# Substitutions in a minibinder against an Mfa1/Mfa2 anchor protein

The starting design was a 63-residue minibinder directed at a Rikenellaceae protein of the fimbrillin-A associated anchor family, Mfa1 and Mfa2. The target sequence may represent a single domain. All structures and effects on binding described here were computed rather than measured.

Target sequence: MSAGVSTLDDLKVVLDNGTSHDTGDPLFHHYGHFHVQRGDPVVIPVLLDKCYYRIDLTVSGAEAAEDFTVTFQGASSGIDYAGETLAESVLYRPPLKKTEEGIHTGTLCLPRFGDDSSVTMILASGARKLAEIPLSEYLRNGDVPIDLTAKDVIIPIEVHVRTAAVTVTVNEWAEGALQIPIVGH

Starting binder: DDELDLEFDILARGAEEVEVVVPRADDRDPDVDISPADDDAEYSAVRVTGPDGRSTIRLPRRR

Backbone model:
């Protein structure tokens, strides 16, 4: 038994609890190598690579009195030693701040989407689910002007709740916005 | 002067930058330490590959 073999399953970062979270942790990874002179001590500053997307949410509706929530389902619980996302998923539900006009805003970190992941945004008003948005599918397949492979990924998502439908606009791309009928309208 | 070629995988939470400290680079098994540039940050794992291609894995001590 070697130290590398005995600790491989432990070489990961997961969230402190495994059920639901306000946000993912801001996770970082770096693979690198250095040439070091023998005998002399050195201190090498290393800049790490982000292993997450930052999601900036805005939720607005026709009625200022509604209390909206957004839950992300199917996102990974963390990353392994090599910076790859774990297959285990958890729920993320960012706290939203409500303005005087009734606009809800919030931000969170999500681990990058793995190839097999299916991440859904669930929009609700109180106990009533309004819509399910197939976020990872849309971002990968919808010609959205966001490069998910970039070093820094910020995904601004605007959700506008109307009487019978929800409009979801990503990165101000109004031409490709999703129109999703409200559940049981 | 002799050089060693070291490879690292560094996994961290809450820190964009860490410092790799090599207090003394010996012939085969350099004693490598990793510390966050920010006192509040932490790392979870480091893989170090030495010049003979052998890798060791270092875990942070619990505080």
């Amino acid at each position: 038994m070697s130290a590398g073999v005995s600790t491989l399953d432990d070489l990961k970062v997961v969230l402190d609890n495994g059920t639901s979270h306000d946000t993912g942790d801001p996770l970082f990874h770096h693979y690198g190598h250095f040439h070091v002179q023998r005998g002399d001590p050195v201190v090498i500053p290393v800049l790490l690579d982000k292993c997450y997307y930052r999601i900036d949410l805005t939720v607005s509706g026709a009625e200022a009195a509604e209390d909206f929530t957004v839950t992300f389902q199917g996102a990974s619980s963390g990353i392994d030693y090599a910076g790859e996302t774990l297959a285990e998923s958890v729920l993320y539900r960012p706290p939203l701040k409500k303005t005087e006009e009734g606009i809800h805003t919030g931000t969170l970190c999500l681990p990058r989407f793995g190839d097999d992941s299916s991440v859904t945004m669930i929009l609700a008003s109180g106990a009533r689910k309004l819509a399910e948005i197939p976020l990872s599918e849309y971002l990968r397949n919808g010609d959205v002007p966001i490069d998910l492979t970039a070093k820094d990924v910020i995904i601004p998502i605007e959700v506008h709740v109307r009487t019978a439908a929800v409009t979801v606009t990503v990165n101000e791309w109004a031409e490709g916005a999703l129109q999703i009928p409200i559940v049981g309208h | 002067d002799d050089e060693l070629d070291l490879e690292f995988d560094i996994l961290a939470r809450g820190a964009e930058e860490v410092e790799v400290v090599v207090p003394r680079a010996d012939d085969r098994d350099p004693d490598v330490d990793i510390s966050p540039a920010d006192d509040d940050a932490e790392y979870s794992a480091v893989r170090v590959t030495g010049p003979d291609g052998r890798s060791t894995i270092r875990l942070p001590r619990r505080r």

The binder sat against the target largely by β-strand pairing. Its even-numbered residues from D2 to G14 made backbone hydrogen bonds along the target stretch from R38 back to P26, while E16, V18, V20 and V22 paired with target L48, V46, I44 and V42. Binder L6, F8 and I10 rested against target V36, F34 and L48, respectively, and the polar E7 and D9 hydrogen-bonded to target Y31 and H29.

Each variant was made from, and compared with, the parent sequence, meaning the highest-ranked design at that point.

## I10P

I10P, in the binder's first strand, was predicted to destabilize the complex. Isoleucine had made a backbone hydrogen bond with target H30 and touched target L48, whereas the variant could not be placed reliably. Proline has no amide hydrogen to donate, so it probably interrupted the strand pairing. I10 was retained.

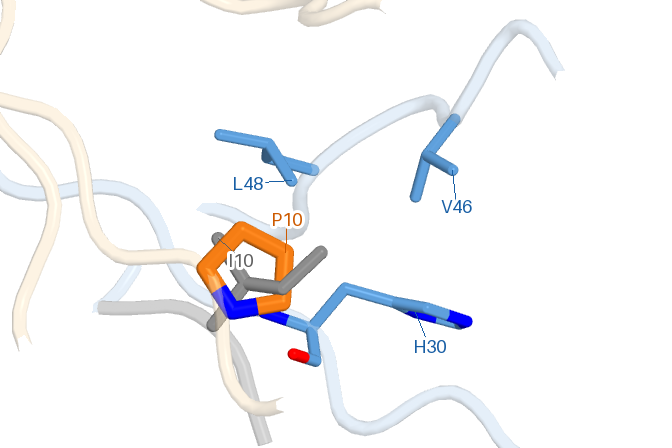
I10P is shown near target H30, V46 and L48, with the old side chain gray, the new one orange and target residues blue. The close-ups each come from a single predicted structure, whose polar contacts are dashed; the discussion ignores those that don't recur across predictions.

## F8V, D9E and I57L

This variant was predicted to bind better. V8 preserved the backbone bond to target G32 and the contact with target F34, and valine's branched side chain generally suits a strand. The longer E9 kept the hydrogen bond to target H29 and the contact with Y81, while reaching the rings of H29 and Y31. In the fourth strand, residue 57 shifted from target L11 to V5 and S6. The contributions could not be separated, and all three substitutions entered the parent sequence.

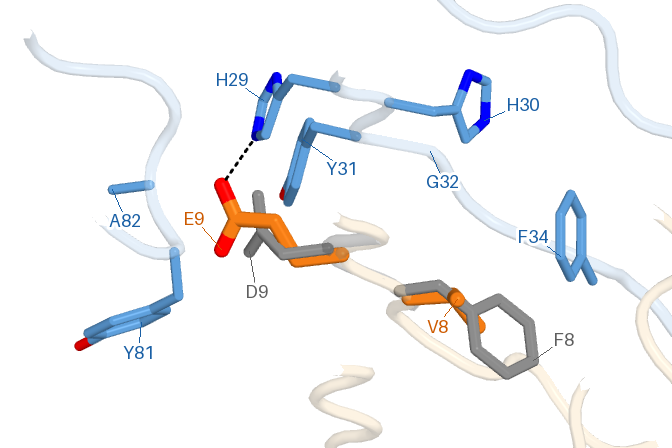
D9E and F8V are shown with target H29, Y31, G32, F34 and Y81.

## E16D and A45I

Together, E16D and A45I were predicted to be neutral. The shorter D16, in a loop, lost contact with target L47 but still touched F28 and kept its backbone bond to L48. Residue 45, in the third strand, had no persistent target contact as either alanine or isoleucine. Neither substitution was kept.

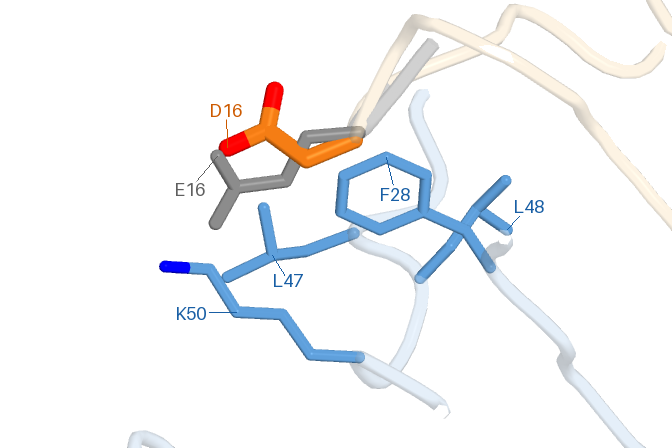
E16D is shown with target F28, L47, L48 and K50.

## P23G and L57I

The variant carrying P23G and L57I ranked about level with the parent sequence. Loop residue 23 only grazed the target near P41 in either form. Restoring I57 exchanged target S6 for L11 while keeping V5, suggesting that either aliphatic side chain suited this patch. The parent sequence was unchanged.

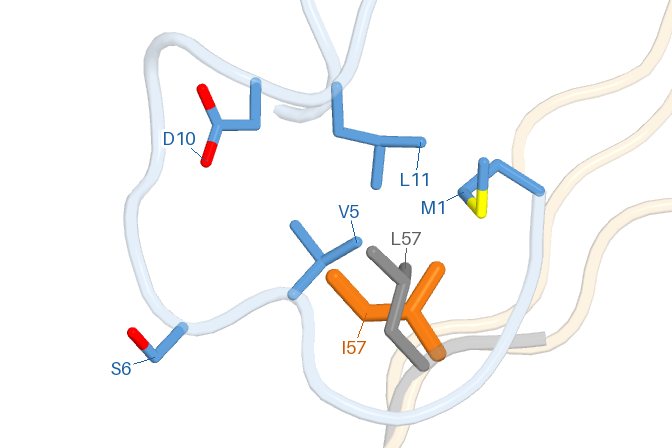
L57I is shown with target V5, S6 and L11.

## E7N, A25K and L57R

These substitutions were predicted to impair binding. N7 hydrogen-bonded to target H33 instead of Y31, and the binder's D5 and E9 lost their bonds to target H33 and H29. R57 gave up leucine's contacts with target V5 and S6, as might be expected of a charged group at a partly nonpolar patch. Loop residue 25, only loosely engaged in this parent, gained a backbone bond to target G39, which evidently did not compensate. The variant was discarded.

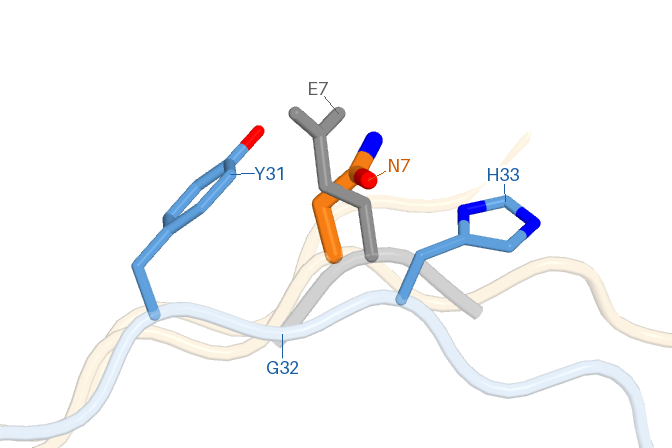
E7N is shown with target Y31, G32 and H33.

## I10Y and E16D

Combining I10Y with E16D was predicted to be deleterious. The parent's I10 had lain against target H30 and L48, and E16 against F28 and L47, but the variant had no dependable binding arrangement. Since E16D had been tolerated alongside A45I, the likelier cause was a tyrosine too bulky for the space at position 10. Both were rejected.

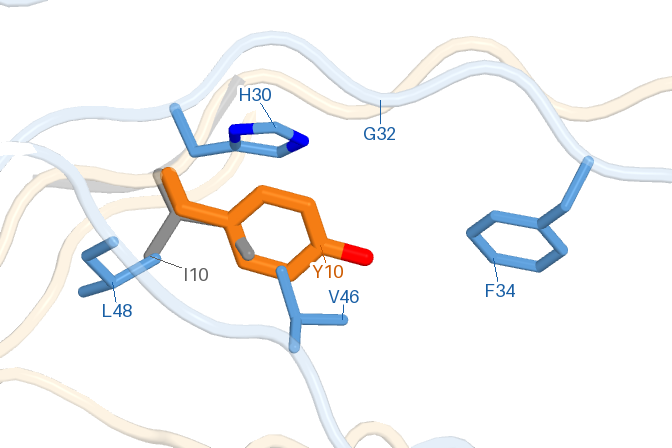
I10Y is shown with target H30, F34, V46 and L48.

## L11K and P23S

The L11K, P23S variant ranked lower and was not adopted. In the first strand, L11 had nestled against target H29, D80 and Y81, whereas lysine merely brushed F28, H29 and A82. S23 gained contact with target P41, but the adjacent binder R24 came near target R38, a like charge, and binder L4 lost its contact with R38. Both the lost leucine packing and charge repulsion may have contributed.

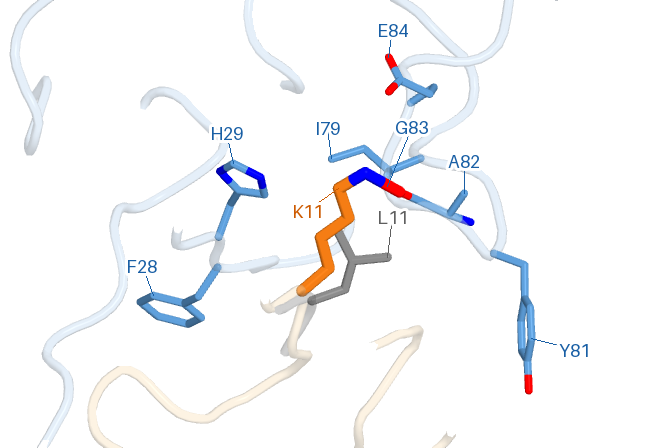
L11K is shown with target F28, H29, I79, Y81 and A82.

## E3P

E3P was predicted to be neutral. Glutamate's hydrogen bond and packing with target H35 gave way to glancing contacts with V36 and Q37, and binder D2 altered its hydrogen bonding to target R38. Position 3 lay at the start of the strand, between the residues that paired with the target backbone, which may explain why proline was tolerated here. E3 stayed.

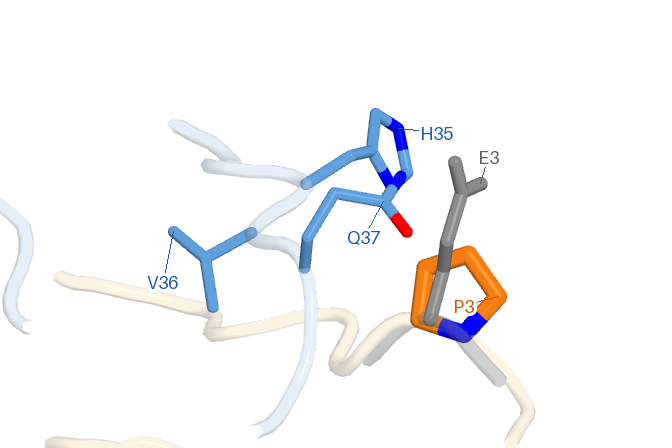
E3P is shown with target H35, V36 and Q37.

## A12W, V22N and T56L

This combination was predicted to destabilize the complex severely, and no reliable placement emerged. A12 and V22 had made backbone bonds with target F28 and V42, while T56, in the fourth strand, had no lasting target contact. Tryptophan may have crowded the first pairing, and asparagine, a poorer strand former than valine, may have loosened the second. None was tested alone or carried forward.

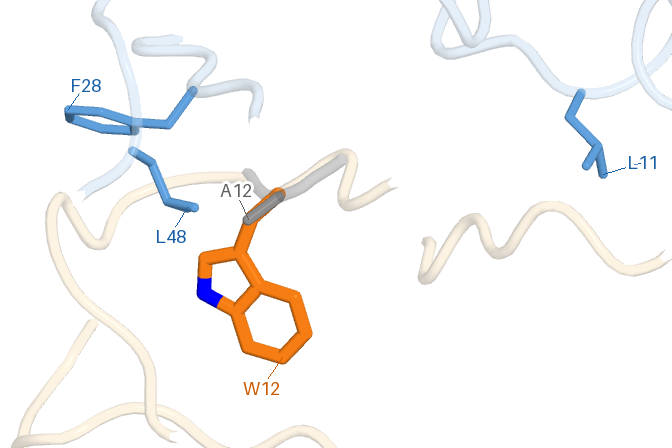
A12W is shown with target L11, F28 and L48.

## I34V and P60R

I34V with P60R was predicted to be beneficial. Neither loop residue 34 nor fourth-strand residue 60 touched the target consistently, before or after, so the contacts did not explain the gain. An effect on the binder's own fold was possible, since replacing proline restores a backbone hydrogen-bond donor. Both joined the parent sequence.

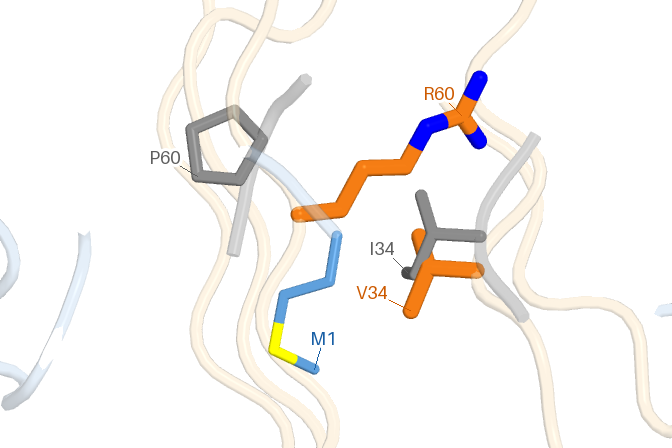
P60R and I34V are shown with target M1, with the old binder superimposed on the new pose.

## V8L, I10L and E19S

With these three substitutions, the binder was predicted to bind worse. Both leucines kept their backbone bonds, and L8 still met target F34, but residue 10 moved from target L48 to H30 and V46. In the second strand, S19 largely lost glutamate's contact with target V43. Replacing two β-branched residues may have made the first strand less favorable, although no substitution was isolated. The parent sequence stood.

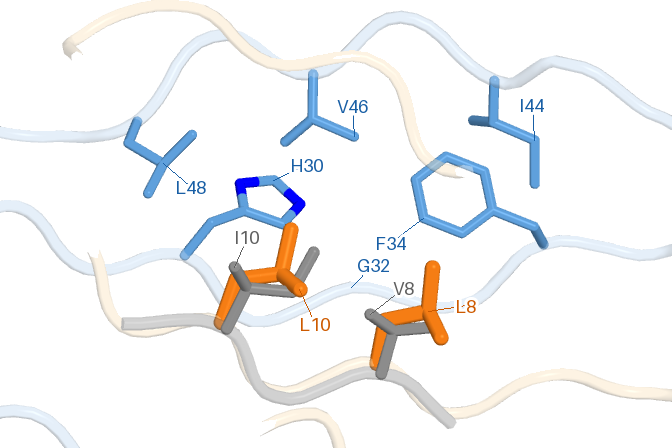
I10L and V8L are shown with target H30, F34, V46 and L48.

## D2E and E16D

The pair D2E and E16D ranked far lower and was dropped. These loop positions had made backbone bonds with target R38 and L48, but the variant could not be positioned with confidence. The earlier tolerance of E16D cast suspicion on D2E or the combination, although the parent had since changed. The contacts did not explain so large an effect from such conservative substitutions.

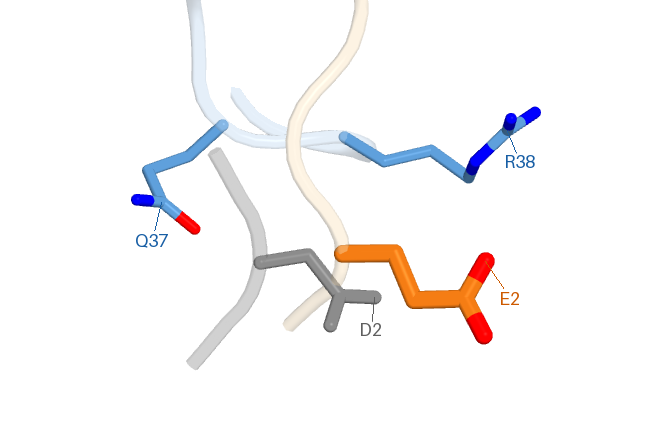
D2E is shown with target Q37 and R38.

## E7Y

E7Y alone was predicted to impair binding. Tyrosine still lay against target Y31 and H33, but its hydrogen bond went to H33 rather than Y31, and binder D5 lost its bond to H33 and its contact with H35. Much the same exchange had appeared in the E7N variant, suggesting that glutamate served best by engaging Y31 and leaving H33 to D5. E7 was kept.

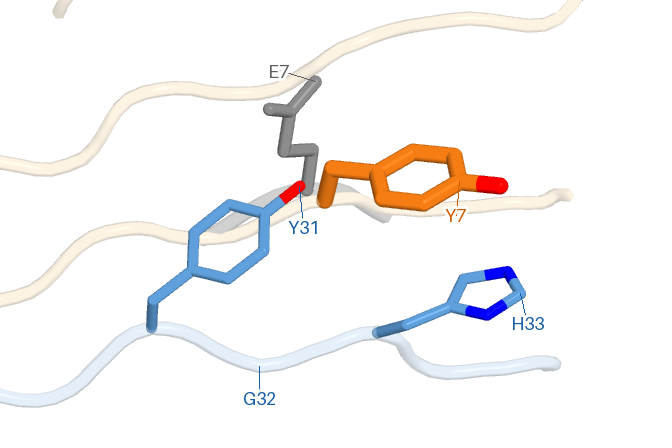
E7Y is shown with target Y31, G32 and H33.

## E3T

E3T left predicted binding essentially unchanged and was not taken up. Threonine lost the contact with target H35 and only skimmed V36, Q37 and R38. As with E3P, this implied that the glutamate side chain contributed little.

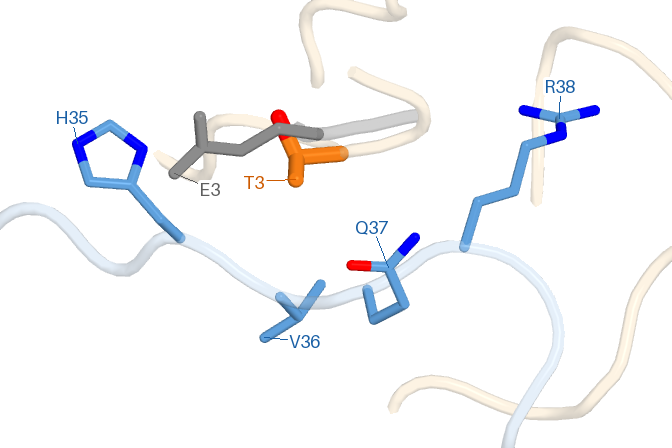
E3T is shown with target H35, V36, Q37 and R38.

## L4V and V8A

Shortening these first-strand side chains was predicted to be deleterious. Backbone bonds to target V36 and G32 survived, and A8 still touched target F34, but V4 lost leucine's side-chain contact with V36. Reduced nonpolar burial at either position, or alanine's weaker strand preference, could account for the result. L4 and V8 remained.

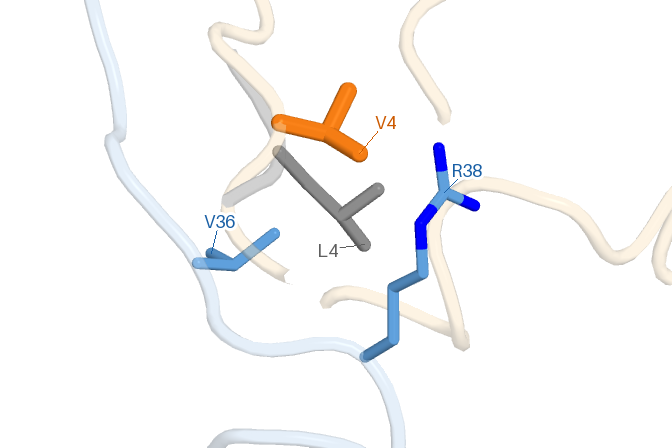
L4V is shown with target V36 and R38.

## E9N and A25S

E9N with A25S was predicted to stabilize the complex. The uncharged N9 kept the hydrogen bond to target H29 and contacts with Y31 and Y81, but no longer lay against H29 or A82. Residue 25 traded contact with target R38 for a backbone bond to G39, and binder Y43 gained contact with target K12. The G39 bond had also appeared in lower-ranked variants, so it was no guarantee of improvement. Both substitutions passed into the parent sequence, their separate effects unknown.

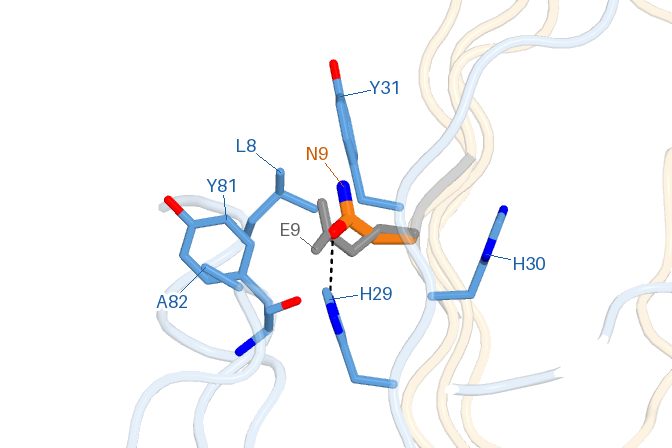
E9N is shown with target H29, Y31, Y81 and A82.

## E19P

E19P was predicted to improve binding and was adopted. Glutamate had rested against target V43, whereas proline only lightly touched V43, I44 and P45. The added contacts arose elsewhere: binder I10 and V20 met target V46, and binder E17 met P45. Unlike residue 10, residue 19 made no backbone bond to the target, so proline could plausibly shape the strand without breaking the pairing.

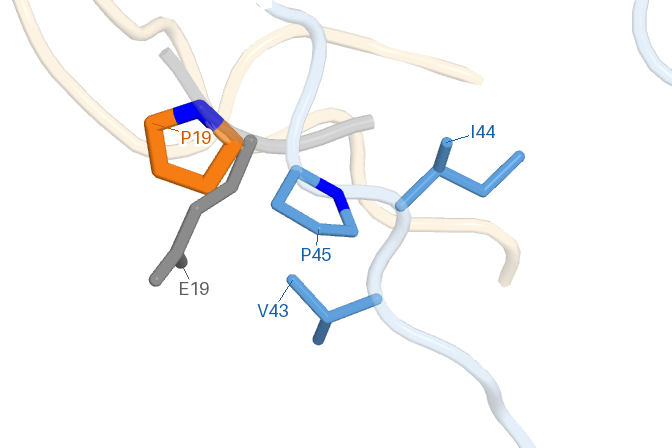
E19P is shown with target V43, I44 and P45.

## The resulting design

The best design overall carried F8V, D9N, E19P, A25S, I34V, I57L and P60R. It ranked far higher than the starting design, and its interface was predicted with confidence.

Final binder: DDELDLEVNILARGAEEVPVVVPRSDDRDPDVDVSPADDDAEYSAVRVTGPDGRSTLRLRRRR

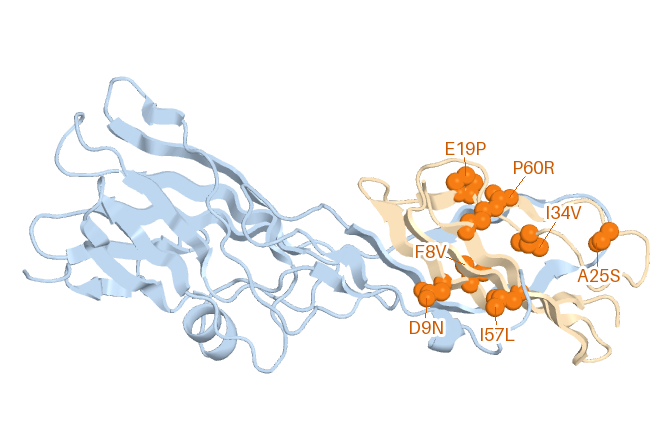
The final complex is shown with the target pale blue, the binder pale orange and side chains that differ from the start as orange spheres.

## What the predictions favored

Above all, the predictions favored intact backbone pairing along both target segments, P26 to R38 and V42 to L48. This was carried by the binder's even-numbered positions from 2 to 22. The preferred side chains there were mostly aliphatic: leucine at 4 and 6 against target V36, valine at 8 against F34, isoleucine at 10 against V46 and L48, and valines at 18, 20 and 22. Leucine at 11 and leucine or isoleucine at 57 suited the neighboring target surfaces.

Polar side chains were favored opposite the target's histidines and tyrosines, with binder D5 bonding to target H33 and H35, E7 to Y31 and N9 to H29. Position 3 was permissive, and proline was favored at 19.

The clearest substitutions to avoid were proline at 10 and tyrosine at 7. Evidence from combined substitutions also argued, less directly, against large aromatics at 10 or 12, positive charges at 11 or 57, asparagine at 7 or 22, shortening the side chains at 4 and 8 together, and glutamate at 2.